An arginine on a loop of the target, with the antibody's light chain gathered around it, is the landmark of this binding site. The target is a PIN domain-containing protein from the Terrabacteria group, and the binder is an antibody Fv. Every structure and binding change described here is computed, with nothing measured at the bench.

Target sequence: MPAKVVDASVLGAIVFREPRAAEAVALLQDSDLYAPELMAYELSHIAQKKSILFPSQFNAFQLALEAAMSMDIRWRDARHPAVLRLALETGLTTYDACYLYLSRLLGAELATFDERLLRAT

Starting design: VH: QVQLVQSGAEVKKPGASVKVSCKASGYTSTFIPINWVRQATGQGLEWMGGMNLNSGVAGYAQKFQGRVTMTTNTAISTAYMELSSLRSEDTAVYYCVRDPSTYLGRSLIFYIGPWGQGTLVTVSS VL: QSVLTQPPSASGTPGQRVTISCSGSSSNIGAFGASWYQQLPGTAPKLLIYSNNKRPSGVPDRFSGSKSGTSASLAIGGLQSEDEADYYCAAAGDSLSEGWVFGGGTRLTVL

Predicted starting complex, target first:
């Protein structure tokens, strides 16, 4: 199966049932998924923001986050000095650049809805 | 080879509560959510909510929010669904069912099953 | 009433091909695909088709499924008397408070 690096914008759309979920499913189906561990914190932050906005749905957001963490995601460490260099070359933050770093390291397509990250690919 | 075995039929009066159990066998079940779906006589299927057996966290369908509580006893791999303030329209067969959808790893697959055998709850005066 | 729309009944004679439709939306079947469940009288539903057209192990190949846009279809070829059952389509819902949505079911009669 093809390898893809996925970010929180795409995976979050699926697990939190956001309007772009259909597009996200199409991007990720039949793929081996890779991500930096940063994505786990980004998903947790998305769940936090949603819980503040919709407190009556807190348990549902927690279940969605647990489902995301149970997926067979191949977590990979980033080499931080290389990520820093890539961030400076591209104008991305290091948080965004770690996804691009993994995409290039693995020769894998980057699945993201972030326009700045898409332009850098 | 996961099997879900539910508690036996119950007869309740309006205003009472009922608690249905669902025991899972097969050691992969603690990480796959359990859902509850009911079917009134001669009617279709209705999703009530779901829960993670490991964490004990449950989410409920809006229709049942405030009347349903889902709990777990992980030591015996058992999920529970309790429905309070029963009325005659709650008469139904209640099913527990596994929801492996986002759990199935590399492929995004959306289905539910296997199903428990069902528990008939009759609410009558 | 049901979020997904199915005909309430279908019929055929042994050996015929019968199809059962299921109409949904871009936010359920369109996004997540469809699954189909067979419910024999007095029993729990059983998974028949997942991911629109895939059969789990043990389901005969005369059962097939398809999806077109926001609609799904179940086909039963070589109809047999044992296929007399209720058939439900389902999809993941478009919100966390509607985790799963179902069709109203189709009662298949084998004449």
């Amino acid at each position: 199966m093809p390898a893809k690096v996925v970010d929180a914008s795409v995976l979050g759309a699926i697990v939190f049932r956001e309007p772009r979920a259909a597009e996200a499913v199409a991007l990720l189906q039949d793929s081996d998924l890779y991500a930096p561990e940063l994505m786990a914190y980004e998903l947790s932050h998305i769940a936090q923001k949603k819980s503040i906005l919709f407190p009556s749905q807190f348990n549902a957001f927690q279940l969605a986050l647990e489902a995301a963490m149970s997926m067979d995601i191949r977590w990979r460490d980033a080499r931080h000095p290389a990520v820093l260099r890539l961030a400076l070359e591209t104008g991305l933050t290091t948080y965004d650049a770690c996804y691009l770093y993994l995409s290039r390291l693995l020769g894998a397509e980057l699945a993201t809805f972030d326009e700045r990250l898409l332009r850098a690919t | 080879q996961v099997q879900l075995v539910q508690s036996g039929a119950e007869v309740k009066k309006p205003g009472a509560s009922v608690k249905v159990s669902c025991k899972a066998s097969g050691y992969t079940s603690t990480f796959i959510p359990i859902n509850w779906v009911r079917q009134a006589t001669g009617q279709g299927l209705e999703w009530m909510g779901g829960m993670n057996l490991n964490s004990g966290v449950a989410g409920y369908a809006q229709k049942f929010q405030g009347r349903v509580t889902m709990t777990t006893n992980t030591a015996i791999s058992t999920a529970y669904m309790e429905l309070s303030s029963l009325r005659s329209e709650d008469t139904a067969v209640y099913y527990c069912v596994r929801d492996p959808s986002t759990y199935l790893g590399r492929s995004l697959i959306f289905y539910i099953g296997p199903w428990g055998q069902g528990t008939l709850v009759t609410v009558s005066s | 009433q049901s979020v997904l729309t199915q005909p309430p009944s279908a019929s055929g004679t042994p050996g015929q091909r019968v199809t059962i439709s299921c109409s949904g939306s871009s936010s359920n079947i369109g996004a997540f695909g469809a699954s189909w469940y067979q419910q024999l009288p007095g029993t729990a539903p059983k998974l028949l088709i997942y991911s629109n057209n895939k059969r789990p192990s043990g389901v005969p190949d005369r059962f097939s499924g398809s999806k077109s846009g926001t609609s799904a279809s179940l086909a039963i070829g070589g109809l047999q008397s044992e296929d007399e059952a209720d058939y439900y389509c389902a999809a993941a819902g478009d919100s966390l408070s509607e985790g799963w949505v179902f069709g109203g079911g189709t009662r298949l009669t084998v004449l």

Residues are numbered sequentially along each chain. Each mutant is compared with the reference, the best design so far.

What does light-chain Leu96Ser do? The leucine, in CDR-L3, rests against the target's Arg17, Ala60, Phe61 and Ala64.

Prediction: Computed affinity falls. Serine keeps only the contact with Ala60, and is probably too small and polar to cover this largely hydrophobic patch.

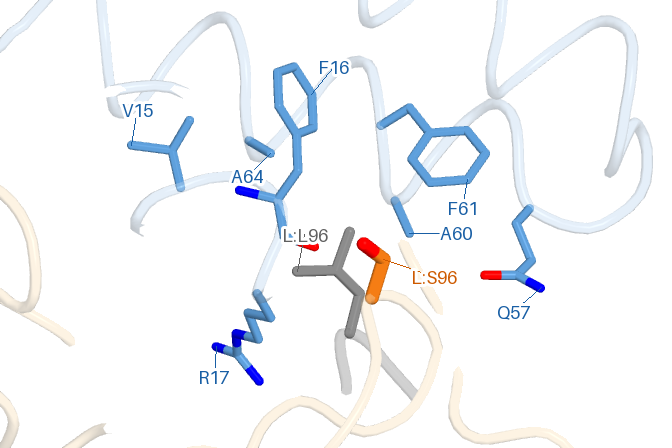
Light-chain Leu96Ser, with the old side chain gray, the new one orange and target residues, including Arg17, Ala60, Phe61 and Ala64, blue. Only one of the repeated predictions is pictured each time, with dashes for its possible hydrogen bonds; some don't hold up in repeat predictions, and the text doesn't count them.

How about light-chain Asp94Trp, which replaces an aspartate that only grazes target Arg17?

Prediction: The calculation disfavors it. Tryptophan makes no more of Arg17 than aspartate does, so the contacts leave the loss unexplained.

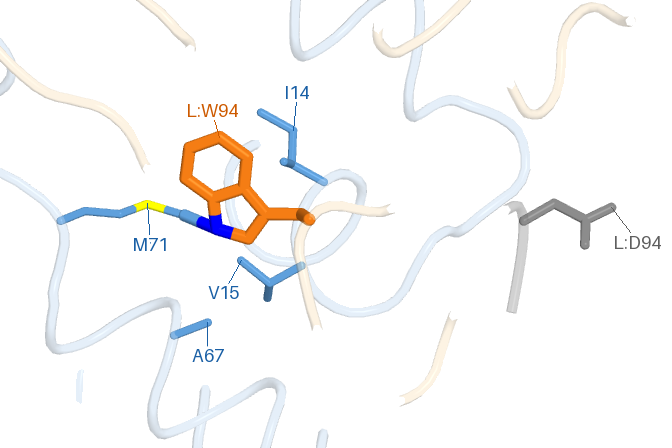
Light-chain Asp94Trp, with the old binder laid onto the new pose and target Ile14, Val15, Ala67 and Met71 drawn.

Light-chain Ala31, in CDR-L1, sits against target Ala22. What happens with Ala31Tyr?

Prediction: Modelled affinity falls sharply. The tyrosine touches target Pro19, Ala21 and Ala22 and hydrogen-bonds to the Pro19 backbone. Farther off, heavy-chain Tyr103 gains contacts while heavy-chain Leu108 loses target Leu28. The bulky ring may be shifting the whole antibody into a poorer fit.

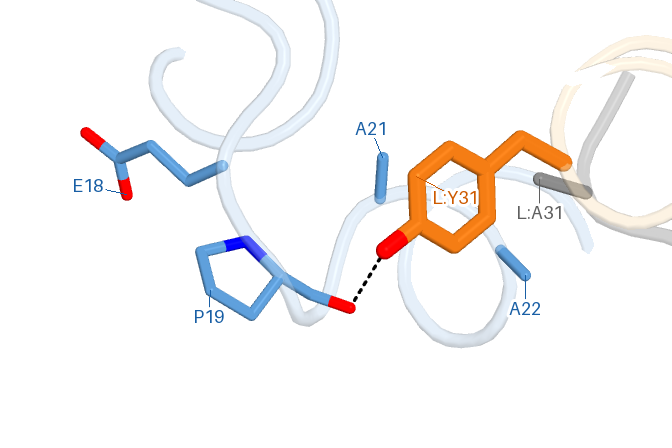
Light-chain Ala31Tyr beside target Glu18, Pro19, Ala21 and Ala22.

What if heavy-chain Ser55Tyr and light-chain Phe32Met come together? The serine hydrogen-bonds to target Glu66, and the phenylalanine lies on target Arg17, Ala21 and Val25.

Prediction: The pair comes out behind in the calculation. Tyrosine leans on Glu66 without the hydrogen bond, methionine trades the ring's partners for target Ile14, and other heavy-chain contacts shift. Either substitution could be responsible.

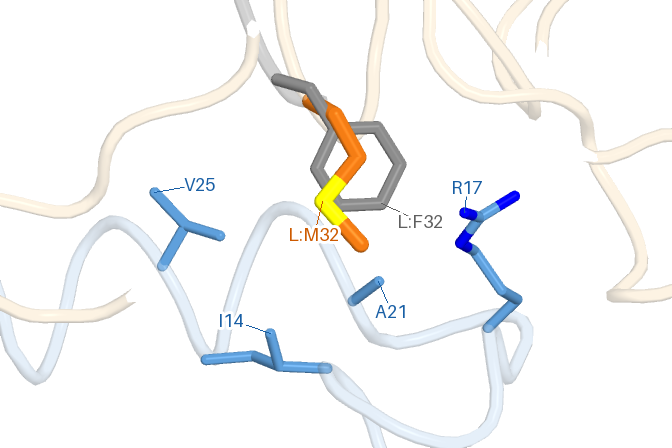
Light-chain Phe32Met among target Ile14, Arg17, Ala21 and Val25.

How does heavy-chain Tyr103Phe fare alongside light-chain Leu96Gly? The tyrosine touches target Ser70, while the leucine covers the patch around target Phe61.

Prediction: Expected affinity falls. Phenylalanine hardly reaches Ser70, and glycine merely brushes target Arg17. Light-chain Gly99 gains a backbone hydrogen bond to Arg17, but light-chain Phe32 loses target Val25. Removing the leucine is a plausible cause, given Leu96Ser, though this mutant does not isolate it.

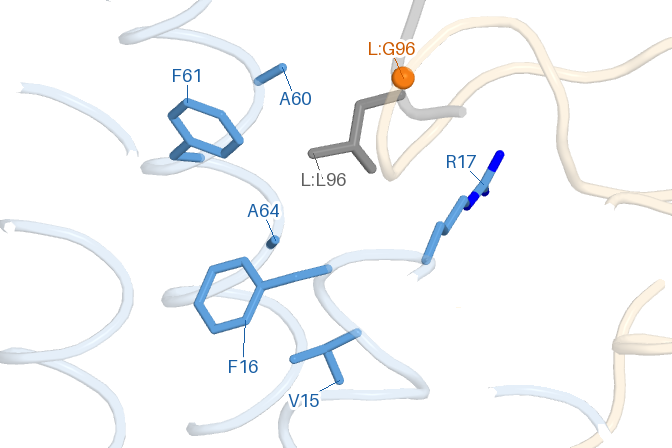
Light-chain Leu96Gly with target Arg17, Ala60, Phe61 and Ala64.

Light-chain Ala92 is just within reach of target Arg17. What comes of Ala92Leu?

Prediction: Computed affinity rises, and this mutant becomes the reference. Leucine settles against Arg17. Despite its charged tip, arginine has a hydrocarbon stem that suits nonpolar neighbors, which may explain the gain.

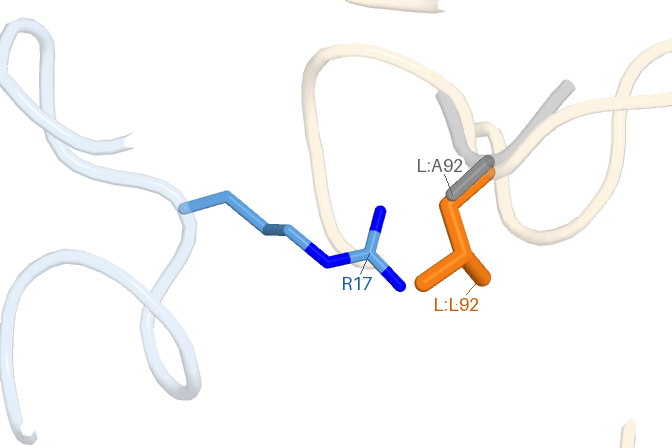
Light-chain Ala92Leu next to target Arg17.

What does heavy-chain Arg106Pro do in CDR-H3? This arginine touches target Met1 and forms a salt bridge with target Asp32, but also lies near the positive charge of target Arg74.

Prediction: Modelled affinity holds about level, and the reference stays. Proline rests on target Met1 and Asp72. Relief from charge repulsion may roughly offset the lost salt bridge.

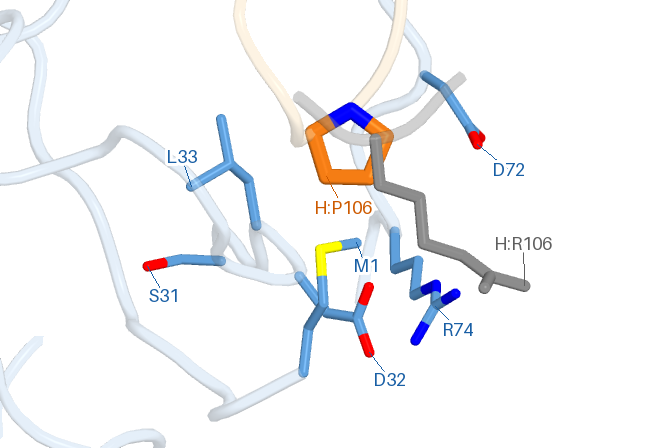
Heavy-chain Arg106Pro with target Met1, Asp32, Asp72 and Arg74.

And heavy-chain Arg106Gly, which takes the same arginine away from target Met1, Asp32 and Arg74?

Prediction: Glycine is favored by the calculation and joins the reference. Its backbone hydrogen-bonds to the backbone of target Asp30 and Ser31. Since proline also removes the charge without a gain, the advantage probably lies in the main chain: glycine is flexible and can approach closely, whereas proline is rigid and has no amide hydrogen to donate.

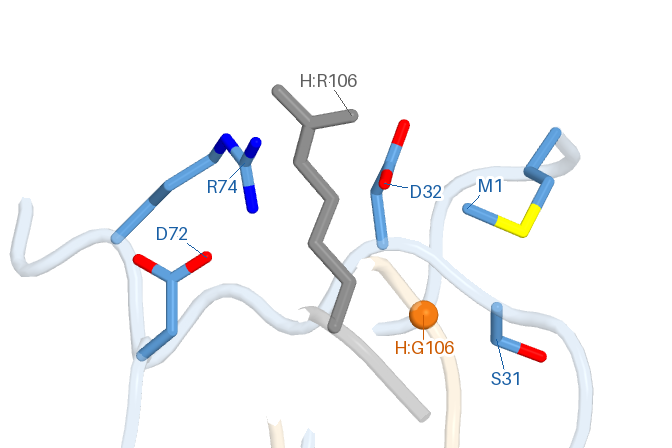
Heavy-chain Arg106Gly with target Met1, Ser31, Asp32, Asp72 and Arg74.

What follows from pairing heavy-chain Val57Ile with heavy-chain Pro100Arg? The valine meets target Asn59, Gln62 and Leu63 on a helix, while the proline has no lasting contact with the target.

Prediction: The pair comes out ahead in the calculation, and both substitutions are carried forward. Isoleucine keeps valine's partners, and arginine finds no steady partner on the target. Elsewhere, heavy-chain Phe31 now meets target Glu66 and Ala67, and heavy-chain Phe110 reaches target Ile14. The loops may have settled differently, but neither substitution can be credited alone.

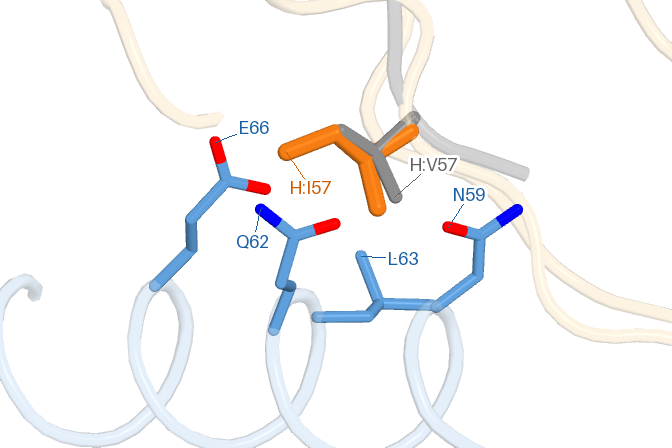
Heavy-chain Val57Ile with target Asn59, Gln62, Leu63 and Glu66.

Light-chain Asp94 still only skims target Arg17. What does Asp94Ser change?

Prediction: Computed affinity scarcely moves, so aspartate stays. Serine's contact with Arg17 is just as faint, suggesting that the negative charge contributes little.

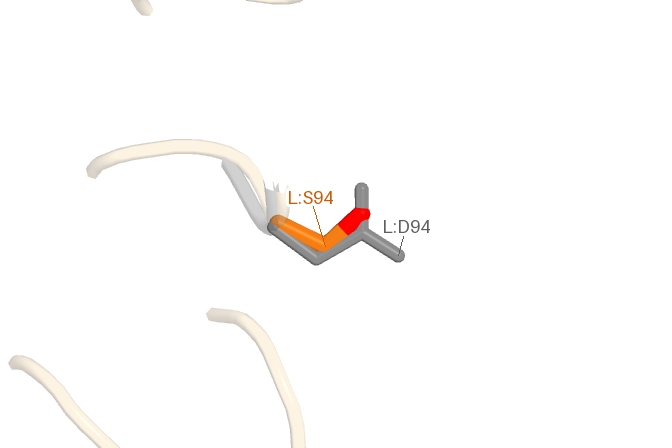
Light-chain Asp94Ser, with no target residue near enough to be drawn.

What about heavy-chain Thr102Gly, where the threonine lightly brushes target Ser70 and Met71?

Prediction: The calculation gives a near tie, and the reference stands. Glycine still grazes Met71, while heavy-chain Leu104 lets go of target Asp72. The threonine side chain seems to matter little.

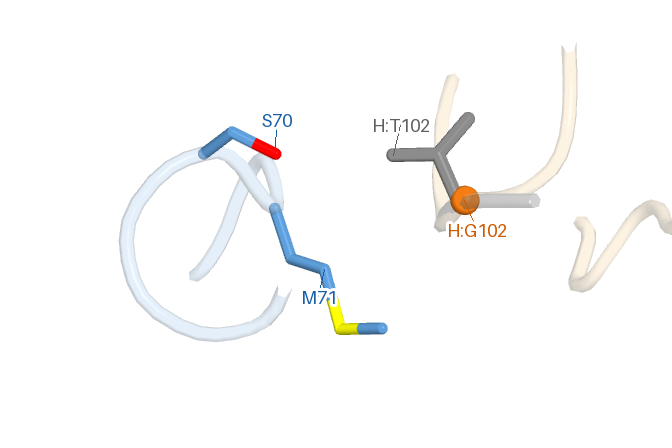
Heavy-chain Thr102Gly near target Ser70 and Met71.

Heavy-chain Asn52, in CDR-H2, lies against target Glu66 and hydrogen-bonds to it. How does Asn52Trp fare?

Prediction: Expected affinity falls steeply. Tryptophan spreads over target Leu63, Glu66, Ala67 and Ser70, but the hydrogen bond is gone. Heavy-chain Phe31 also loses Glu66 and Ala67, and heavy-chain Ile57 loses target Asn59. The large ring appears to crowd out its neighbors while depriving the glutamate of a polar partner.

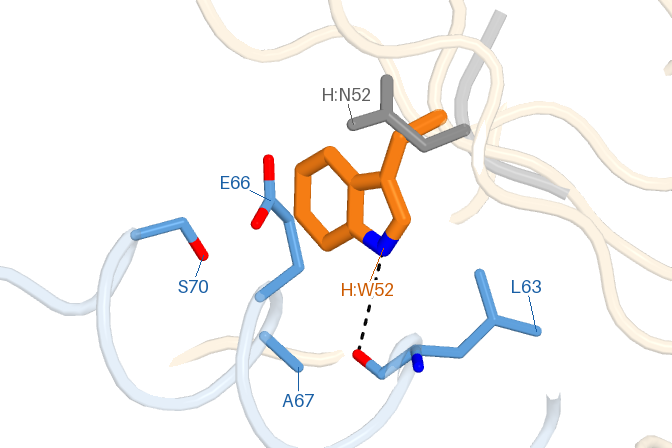
Heavy-chain Asn52Trp with target Leu63, Glu66, Ala67 and Ser70.

What is the effect of light-chain Gly93Gln, at a glycine whose backbone hydrogen-bonds to target Arg17?

Prediction: Modelled affinity is about the same, and glycine is retained. Glutamine loses the bond and makes only glancing contact. The other light-chain residues around Arg17 may be enough to hold it.

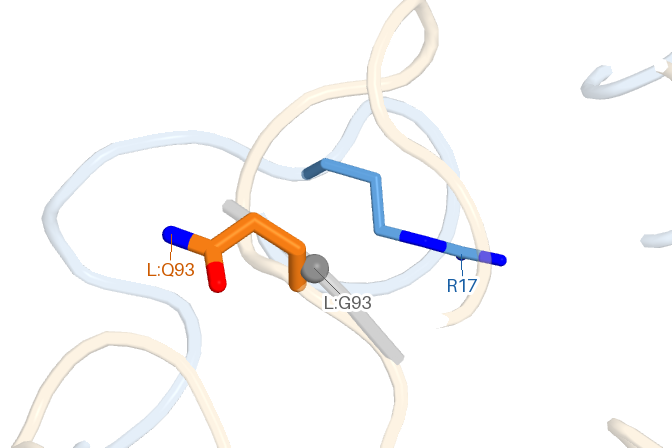
Light-chain Gly93Gln beside target Arg17.

What if heavy-chain Ile57Val is combined with heavy-chain Tyr103Phe? The isoleucine touches target Asn59, Gln62 and Leu63. By now the tyrosine lies on target Leu33, Met71 and Asp72, hydrogen-bonds to the backbone of target Ser31 and Leu33, and pairs its own backbone with that of Asp72.

Prediction: The mutant draws roughly even in the calculation and is not adopted. Valine keeps the same partners. Phenylalanine preserves the ring contacts and backbone pairing but gives up the hydroxyl's bonds. Heavy-chain Gly105 gains a backbone hydrogen bond to Asp72, while some packing is lost elsewhere. The ring may matter more than its hydroxyl.

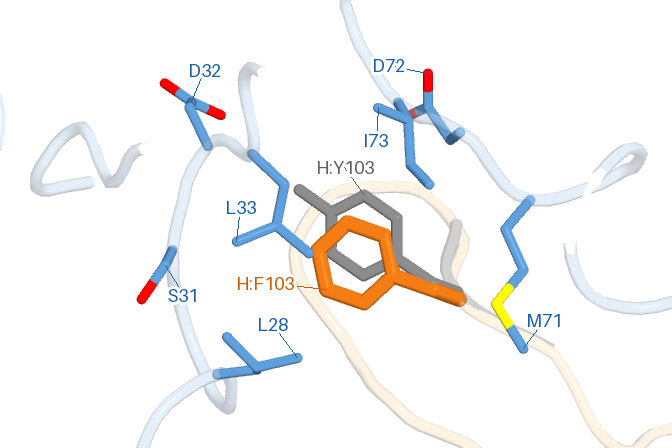
Heavy-chain Tyr103Phe with target Ser31, Leu33, Met71 and Asp72.

Heavy-chain Gly50 has only marginal contact with target Leu63. Where does Gly50Ser land?

Prediction: Computed affinity is essentially unchanged, and the reference keeps its glycine. Serine is equally peripheral to Leu63, apparently fitting without adding anything.

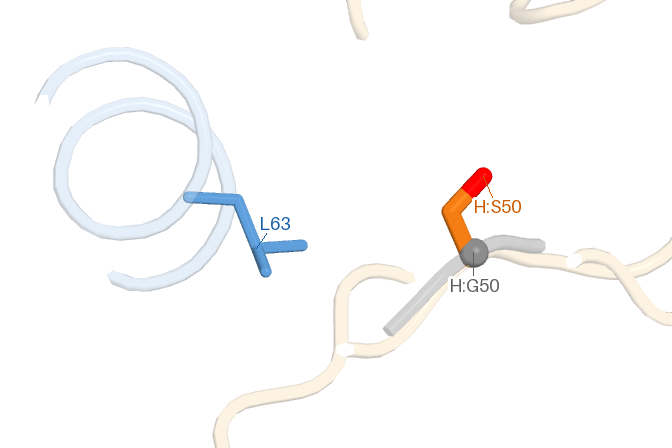
Heavy-chain Gly50Ser near target Leu63.

The best design overall carries light-chain Ala92Leu and heavy-chain Val57Ile, Pro100Arg and Arg106Gly. It comes out far ahead of the start in the prediction, with a confidently modelled interface.

Final design: VH: QVQLVQSGAEVKKPGASVKVSCKASGYTSTFIPINWVRQATGQGLEWMGGMNLNSGIAGYAQKFQGRVTMTTNTAISTAYMELSSLRSEDTAVYYCVRDRSTYLGGSLIFYIGPWGQGTLVTVSS VL: QSVLTQPPSASGTPGQRVTISCSGSSSNIGAFGASWYQQLPGTAPKLLIYSNNKRPSGVPDRFSGSKSGTSASLAIGGLQSEDEADYYCAALGDSLSEGWVFGGGTRLTVL

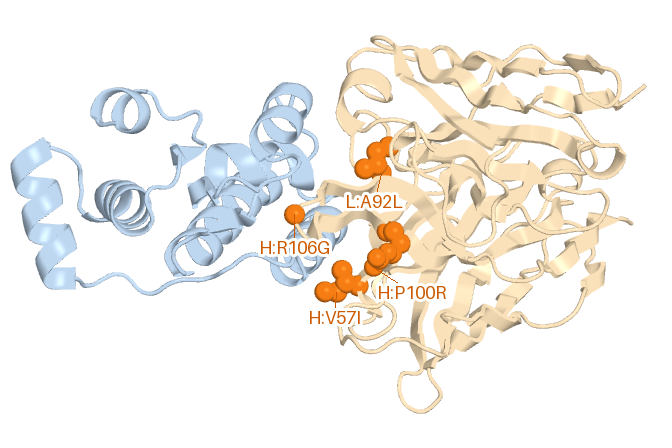
The final complex, with the target pale blue, the binder pale orange and side chains that differ from the start as orange spheres.

So what does this target want? Around its Arg17, the predictions favor hydrophobic light-chain side chains: Leu92, Leu96 reaching toward target Phe61, and probably Phe32. At target Glu66, they favor small hydrogen-bonding partners, heavy-chain Asn52 and probably Ser55, flanked by heavy-chain Phe31 and a branched nonpolar residue at heavy-chain 57.

In the heavy-chain CDR-H3, the favored pattern is glycine at 106 for backbone pairing, an aromatic ring at 103, and Leu108 and Phe110 over target Ile14 and Val25. The calculations argue against shrinking light-chain Leu96 and against large aromatics at light-chain 31, light-chain 94 or heavy-chain 52, even where the bigger side chain touches more of the target.